Interviewer: The target is a coil-containing protein from an unclassified Caudoviricetes virus, possibly just one domain of it: MKVLMSRDNPEGWKAEELFAAVISDLEEKNSYLAEQGSATCSRIMDHNNFMIGRLKQCKEAQEGVMEYLSSQLGDDKGPSDPRV

The starting binder is a nanobody, numbered sequentially along its chain: QVQLQESGGGLVQAGGSLRLSCAASGGTYKLSAMAWFRQAPGKAREFAAGINSDGSRIDYEDSVKGRFTISRDNAKNTMYLQMNSLKPEDTAVYYCAADYFDLTSGSIGSGPWYYWGKGTQVTVSS

Folding the sequences together gives this model.
């Protein structure tokens, strides 16, 4: 099953939008965990915060590549864009 | 549990100096960016200085540039703020903040900054 947007999956995710969606979900989970106050919940929150940090780095890198390619090749290539 | 502990605050006369420290402990993962924020009485908390994980990127708020120096010692998990030529308007509670995100552009102060210390009071008398 393909997740990312492509010619064969035109309703798939742009990678930077997928990263943003996962970040949002993790932040929401952390809101629930913060209400518990236990040491175990704090460890899970720290792990989620670490994953959020890595996803933000990936999202920023992806946005930078898309910005660069737009300046070189033109705007938005659509679902068929082969770039990572 | 990640904890940030500030120290080094106090009362100092205008023109004087203070050095703040922020020790990080309790986490499984190494922190990335760290920053100092400050909150003056009756005002919003504001970014003062930030430093990325390896110290190669540093950013200062304009009002402290040239007077404050941020640094870090990753072996001790500690960040420092050397504050020189202090002015009464530097009076504030100074907060340490940290995150697992290192910015690739000049947005160190943007946040969201998930970890915060309780703050240390700096009072500069004239």
């Amino acid at each position: 099953m393909k997740v990312l947007m492509s010619r064969d999956n035109p309703e798939g995710w742009k990678a930077e939008e997928l990263f943003a969606a996962v970040i949002s979900d993790l932040e929401e989970k952390n809101s629930y965990l913060a209400e518990q106050g236990s040491a175990t919940c704090s460890r899970i929150m720290d792990h989620n915060n670490f994953m959020i940090g890595r996803l933000k780095q990936c999202k920023e890198a992806q946005e930078g590549v898309m910005e660069y390619l737009s300046s070189q090749l033109g705007d938005d290539k659509g679902p068929s864009d082969p770039r990572v | 549990q990640v904890q940030l502990q500030e120290s080094g605050g106090g009362l100092v006369q205008a023109g004087g100096s203070l050095r703040l420290s922020c020790a990080a402990s309790g986490g499984t993962y190494k922190l990335s960016a760290m920053a100092w924020f400050r909150q003056a009485p009756g005002k919003a908390r504001e970014f003062a200085a930030g430093i990325n994980s390896d110290g190669s990127r540093i950013d200062y708020e304009d009002s402290v540039k040239g007077r404050f120096t941020i640094s870090r010692d990753n072996a001790k998990n500690t960040m420092y703020l050397q504050m020189n030529s202090l002015k009464p308007e530097d009076t504030a509670v100074y907060y340490c903040a940290a995150d697992y995100f290192d910015l690739t552009s000049g947005s160190i102060g943007s946040g969201p900054w998930y970890y915060w210390g309780k703050g240390t009071q700096v009072t500069v008398s004239s």

Where does it sit?

Designer: On a helical surface that includes the target's Glu27 and the stretch from Ser42 to Glu63. The binder's Tyr29, in CDR1, meets the target's His47 and Phe50, while CDR3 runs from around Asp46 to Glu60. Every structure and binding effect here comes from computational prediction, not from experiment.

Interviewer: The starting design is our template, which any better mutant replaces. What does Y29A do?

Designer: Predicted binding is much weaker. The binder's Tyr29 hydrogen-bonds to the target's His47 and rests against both His47 and Phe50. Alanine has neither ring nor hydroxyl, and the mutant cannot be placed reliably on the target.

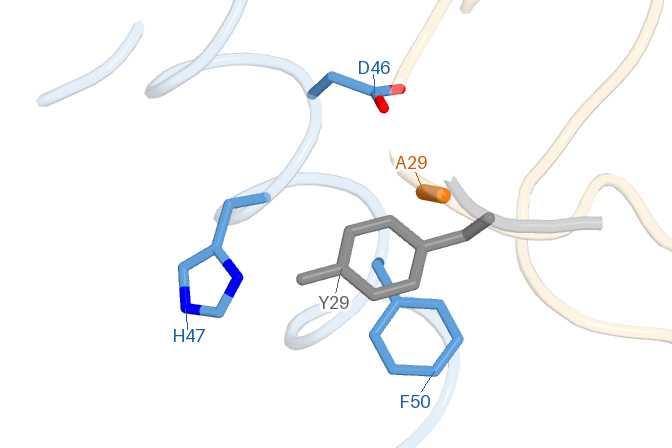
Y29A overlaid on the template's pose near the target's Asp46, His47 and Phe50, with the old side chain gray, the new one orange and target residues blue. Throughout, dashed lines are the polar contacts of just the one model drawn; a bond that most other predictions lack is treated as absent in the text.

Interviewer: And T28H/G106K?

Designer: The predicted effect is positive, so this becomes the template. In CDR1, Thr28 only grazes the target's Asp46, whereas the larger histidine lies against the target's Arg43 and hydrogen-bonds to it. In CDR3, neither Gly106 nor Lys106 keeps a consistent hold on the target. The histidine offers the visible explanation, but the mutations arrive together, so neither can take the credit alone.

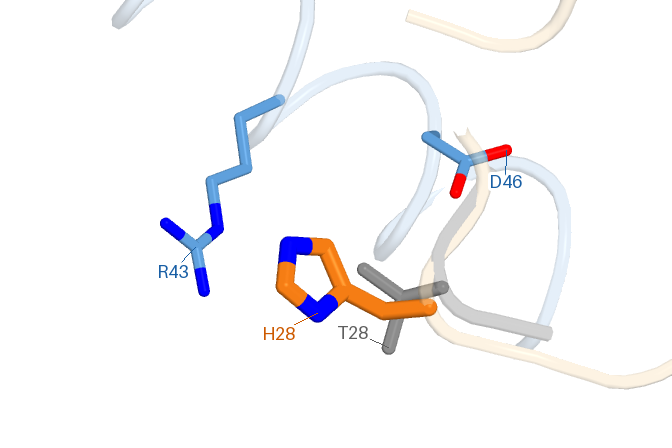
T28H beside the target's Arg43 and Asp46.

Interviewer: How does Y29L fare?

Designer: Its predicted effect is strongly negative. Leucine supplies hydrophobic bulk, but it lacks tyrosine's flat ring and cannot hydrogen-bond to the target's His47. No dependable binding arrangement emerges, which suggests that a greasy side chain is not enough.

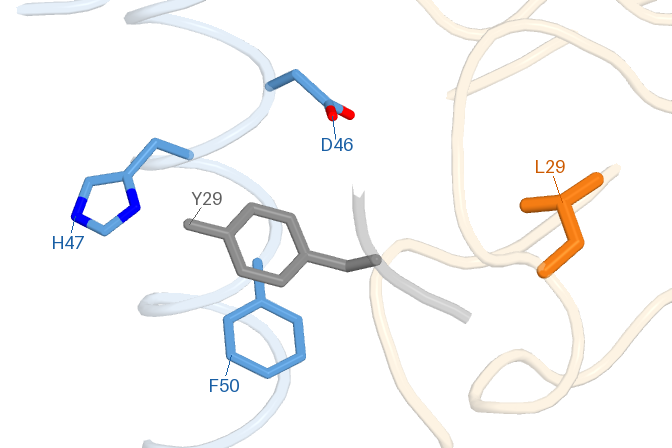
Y29L overlaid on the template's pose, with the target's Asp46, His47 and Phe50.

Interviewer: What about Y29F?

Designer: Predicted binding is again far weaker, and the mutant's position on the target is uncertain. Phenylalanine keeps the ring and removes only the hydroxyl. I infer that the hydrogen bond to the target's His47 matters greatly, and that a ring able to lie against Phe50 cannot make up for it.

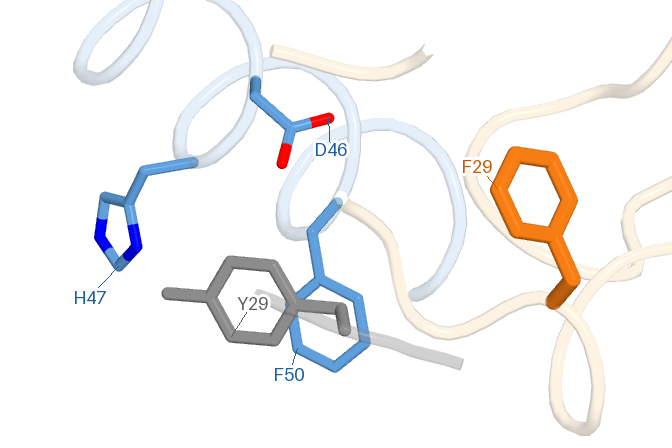
Y29F superimposed on the template's pose near the target's Asp46, His47 and Phe50.

Interviewer: What happens with K106R?

Designer: Predicted binding is essentially unchanged, so Lys106 stays. Where lysine has no persistent contact, arginine leans on the target's Glu60 and hydrogen-bonds to its backbone. Both offer a positive charge to this acidic end of the site, and the added contacts bring no evident benefit.

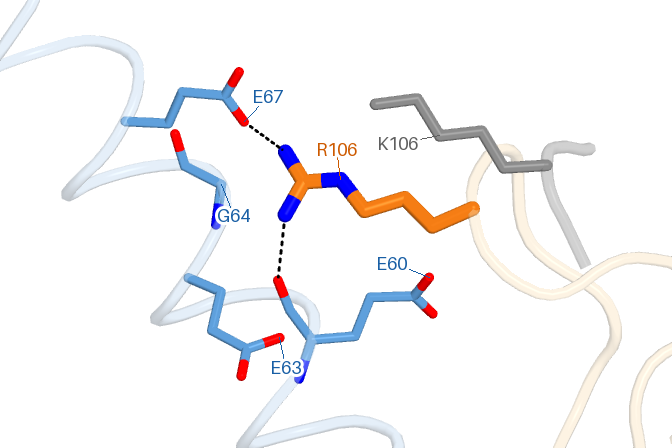
K106R with the target's Glu60, Glu63, Gly64 and Glu67.

Interviewer: And F101K, also in CDR3?

Designer: The predicted effect is negative. The binder's Phe101 lies across the target's Lys56, Gln57 and Glu60, and with lysine there the complex has no trustworthy arrangement. A positive charge might suit Glu60, but it would also sit near Lys56, so repulsion is one possible cause.

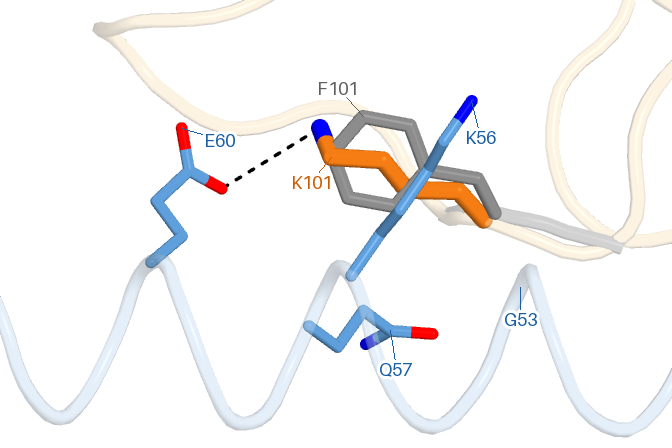
F101K near the target's Gly53, Lys56, Gln57 and Glu60.

Interviewer: What does Y100N/F101N give?

Designer: Much weaker predicted binding. The binder's Tyr100 hydrogen-bonds to the target's Asp46, nestles against Asp46, Asn49 and Phe50, and bonds through its backbone to Arg54. The short, polar asparagines replace both that ring and the ring of Phe101, and the mutant finds no convincing fit. This pair cannot tell us how the loss divides between the positions.

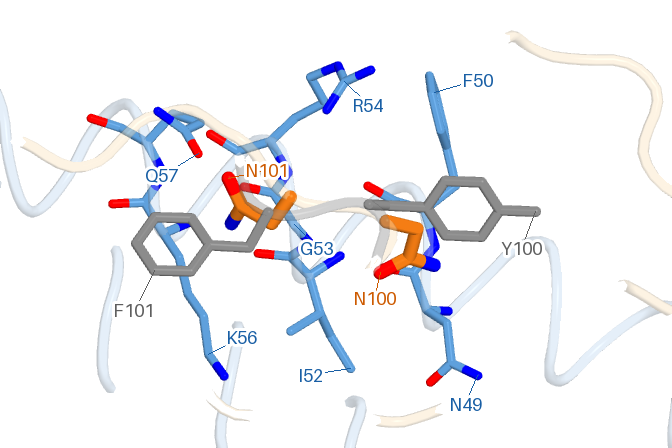
Y100N/F101N overlaid on the template's pose, with the target's Asn49, Phe50, Ile52, Gly53, Arg54, Lys56 and Gln57.

Interviewer: How about P112W?

Designer: Predicted binding is stronger, and the mutation joins the template. Pro112, in CDR3, only brushes the target's Lys56. Tryptophan spreads against Lys56 and Glu60 and makes a backbone hydrogen bond to Lys56. Its broad ring probably suits the hydrocarbon stems of those charged side chains.

Other binder residues adjust too. His28 gains a backbone hydrogen bond to the target's Asp46, Asp102 gains a hydrogen bond to Gln57, Phe101 trades contact with Gln57 for Gly53, and Thr104 loses its bond to Glu60. The benefit may therefore extend beyond the new ring.

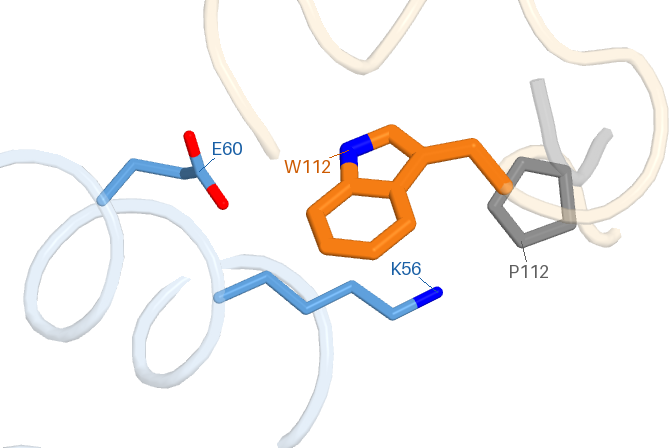
P112W beside the target's Lys56 and Glu60.

Interviewer: And next door, W113Y?

Designer: The predicted effect is strongly negative. The binder's Trp113 has no lasting contact with the target, yet with tyrosine the nanobody cannot be positioned with any certainty. The contacts do not explain this. Tryptophan may support the shape of CDR3 from within the binder.

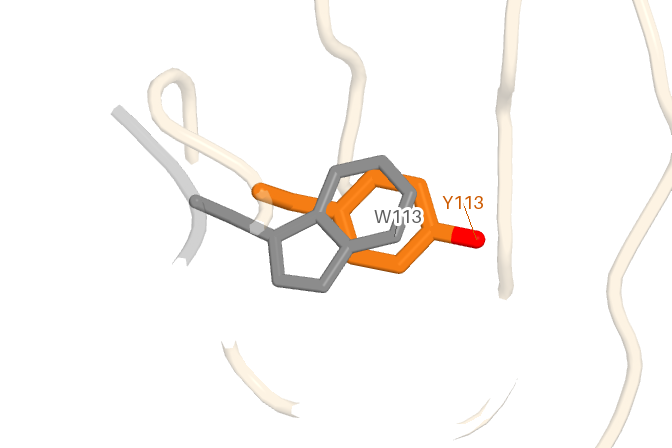
W113Y, with no target residue close enough to be drawn.

Interviewer: What does Y115F do?

Designer: It makes predicted binding weaker. Tyr115, in CDR3, hydrogen-bonds to the target's Asp46 and Asn49 and rests on Asn49. Phenylalanine keeps the ring contact but loses the bonds, so the hydroxyl appears useful on this polar patch. Elsewhere in the binder, His28 switches a hydrogen bond from the target's Arg43 to Asp46, Tyr100 no longer presses against Asp46, and Asp102 loses a bond to Gln57.

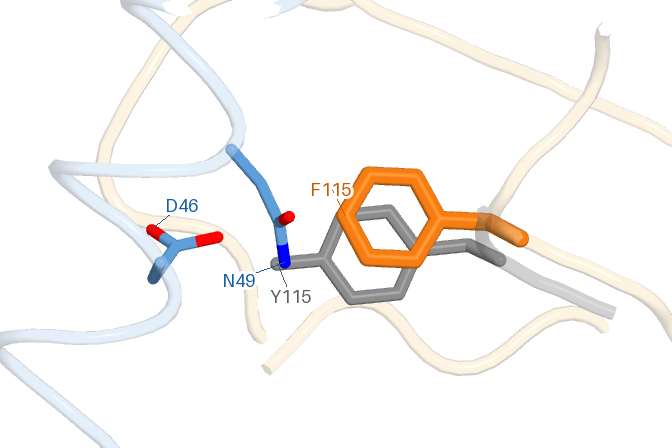
Y115F with the target's Asp46 and Asn49.

Interviewer: Back in CDR1, what about Y29W?

Designer: Predicted binding is far weaker. Tryptophan still lies against the target's Phe50, but the contact and hydrogen bond with His47 disappear. Its ring nitrogen can donate a hydrogen bond, though from a different place than tyrosine's hydroxyl. Along with alanine, leucine and phenylalanine, it points to a need for tyrosine's particular geometry.

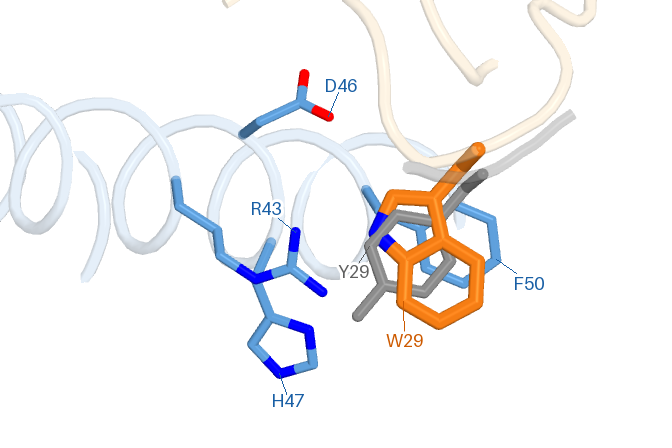
Y29W near the target's Arg43, Asp46, His47 and Phe50.

Interviewer: And F101G?

Designer: The predicted effect is positive, and Gly101 is carried forward. In the template, Phe101 sits against the target's Gly53 and Lys56, while glycine merely skims Gly53 and Gln57. The gains lie elsewhere: the binder's Asp99 forms a salt bridge with Lys56, and its framework Gln1 touches Met45 and makes a backbone hydrogen bond to Ser42.

In exchange, the binder gives up hydrogen bonds from Ser32 to the target's Arg54 and from Asp102 to Gln57, plus a salt bridge that Lys106 has by now formed with Glu60. Glycine may give the loop room or flexibility to settle, which the long, charged lysine would not.

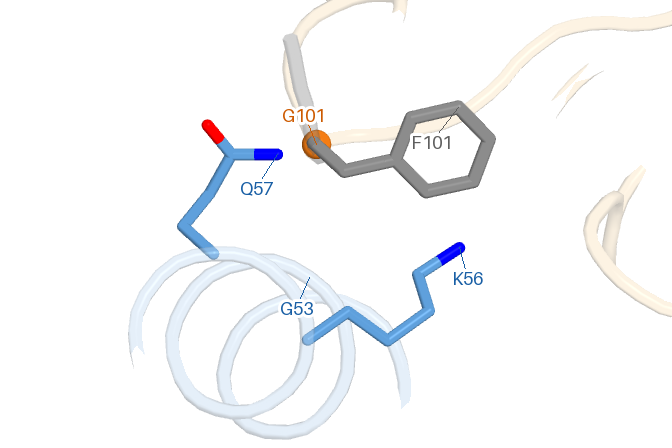
F101G beside the target's Gly53, Lys56 and Gln57.

Interviewer: How does D102E/Y114W turn out?

Designer: Predicted binding is much weaker. Both positions are in CDR3. Glu102 still touches the target's Gln57 but loses the backbone hydrogen bond that Asp102 makes. Tyr114 hydrogen-bonds to the target's Glu27 and fits against Glu27, Ile52 and Lys56, while tryptophan leaves these for Asn30 and Asn49, bonding to the latter. The binder's Gln1 also loses Ser42 and Met45. The larger side chains may disturb the loop's fit, but either mutation could be responsible.

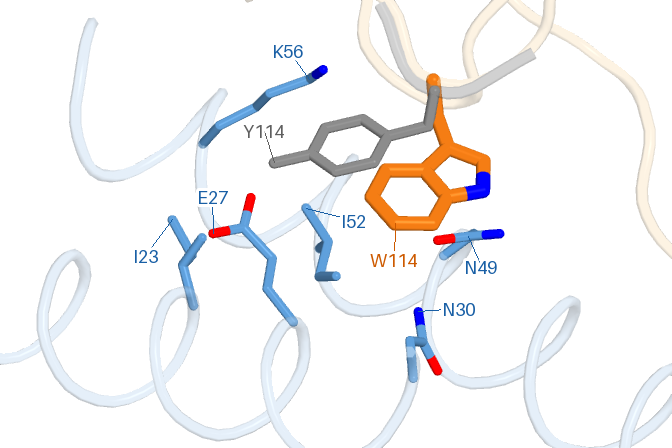
Y114W with the target's Ile23, Glu27, Asn30, Asn49, Ile52 and Lys56.

Interviewer: What about S32Q, in CDR1?

Designer: The predicted effect is neutral, so the template keeps serine. Ser32 no longer engages the target consistently, and the longer glutamine makes only glancing contact with the target's Arg54, apparently too little to matter.

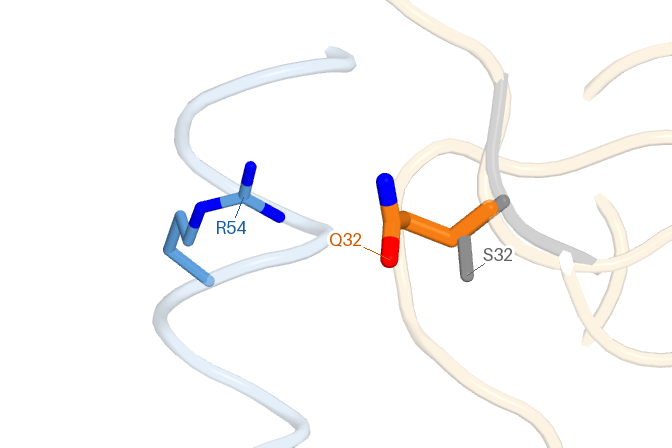
S32Q near the target's Arg54.

Interviewer: And Y115H?

Designer: That has a strongly negative predicted effect. Histidine can hydrogen-bond, but it is shorter than tyrosine and may be unable to reach the target's Asp46 and Asn49 in the same way. The mutant has no reliable placement. Together with Y115F, this suggests the position needs a polar group held at tyrosine's length.

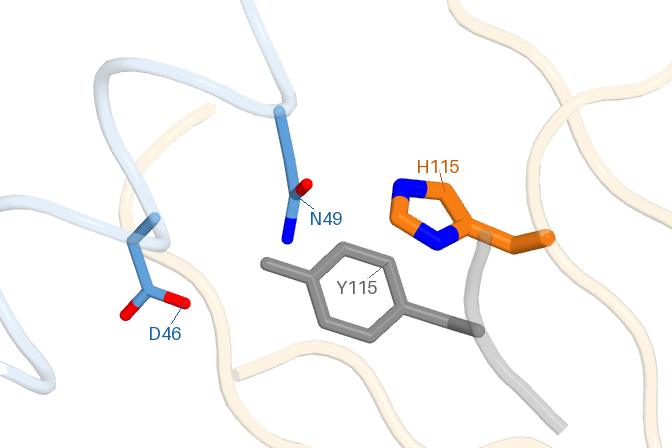
Y115H beside the target's Asp46 and Asn49.

Interviewer: What does Y100N/G101T do?

Designer: Predicted binding is far weaker, with no credible arrangement of the complex. Asparagine removes the ring that meets the target's Asp46, Asn49 and Phe50, while threonine puts a branched side chain where glycine skims Gly53 and Gln57. Both mutants containing Y100N fare badly, which hints that Tyr100 matters, but both also change position 101.

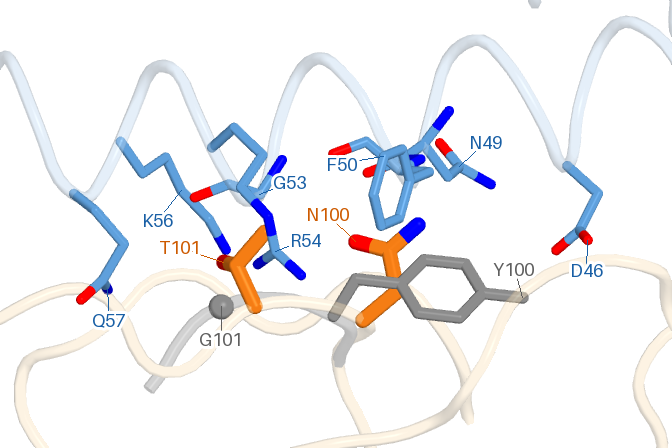
Y100N/G101T overlaid on the template's pose, with the target's Asp46, Asn49, Phe50, Gly53, Arg54, Lys56 and Gln57.

Interviewer: Which design comes out best overall?

Designer: The one carrying T28H/F101G/G106K/P112W. Its predicted binding is much stronger than the starting design's, though the modelled interface is only moderately certain. Its sequence is: QVQLQESGGGLVQAGGSLRLSCAASGGHYKLSAMAWFRQAPGKAREFAAGINSDGSRIDYEDSVKGRFTISRDNAKNTMYLQMNSLKPEDTAVYYCAADYGDLTSKSIGSGWWYYWGKGTQVTVSS

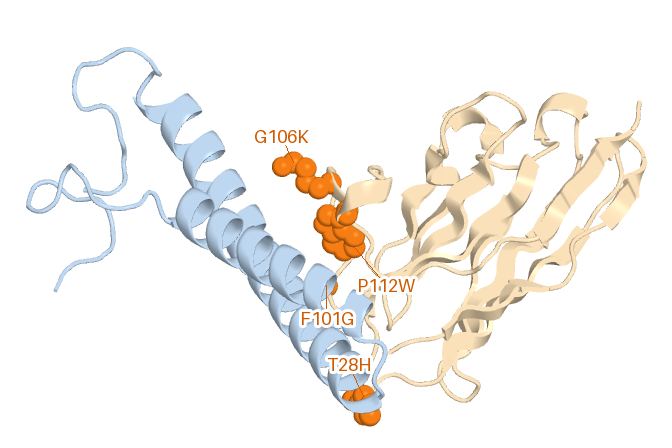
The whole final complex, with the target pale blue, the binder pale orange and the side chains that differ from the start as orange spheres.

Interviewer: So what does this target want from a binder?

Designer: The predictions favor tyrosines that combine ring contact with a well-placed hydrogen bond. The clearest cases are the binder's Tyr29, against the target's His47 and Phe50, and Tyr115, at Asp46 and Asn49. Tyr100 at Asp46 and Phe50, Tyr114 at Glu27 and Asp102 at Gln57 also look worth keeping, though they are changed only in pairs.

Around the target's Lys56, the predictions favor a broad tryptophan at binder position 112 and glycine at 101, with Asp99 supplying the opposite charge. His28 and Lys106 are supported only together. In the final design, His28 meets the target's Arg43 and Asp46, and Lys106 forms a salt bridge with Glu63 despite lying near the like charge of Lys59.

They argue against replacing Tyr29 or Tyr115, even with other aromatics, against lysine at 101, and against swapping Trp113 for tyrosine, however uninvolved it looks at the interface.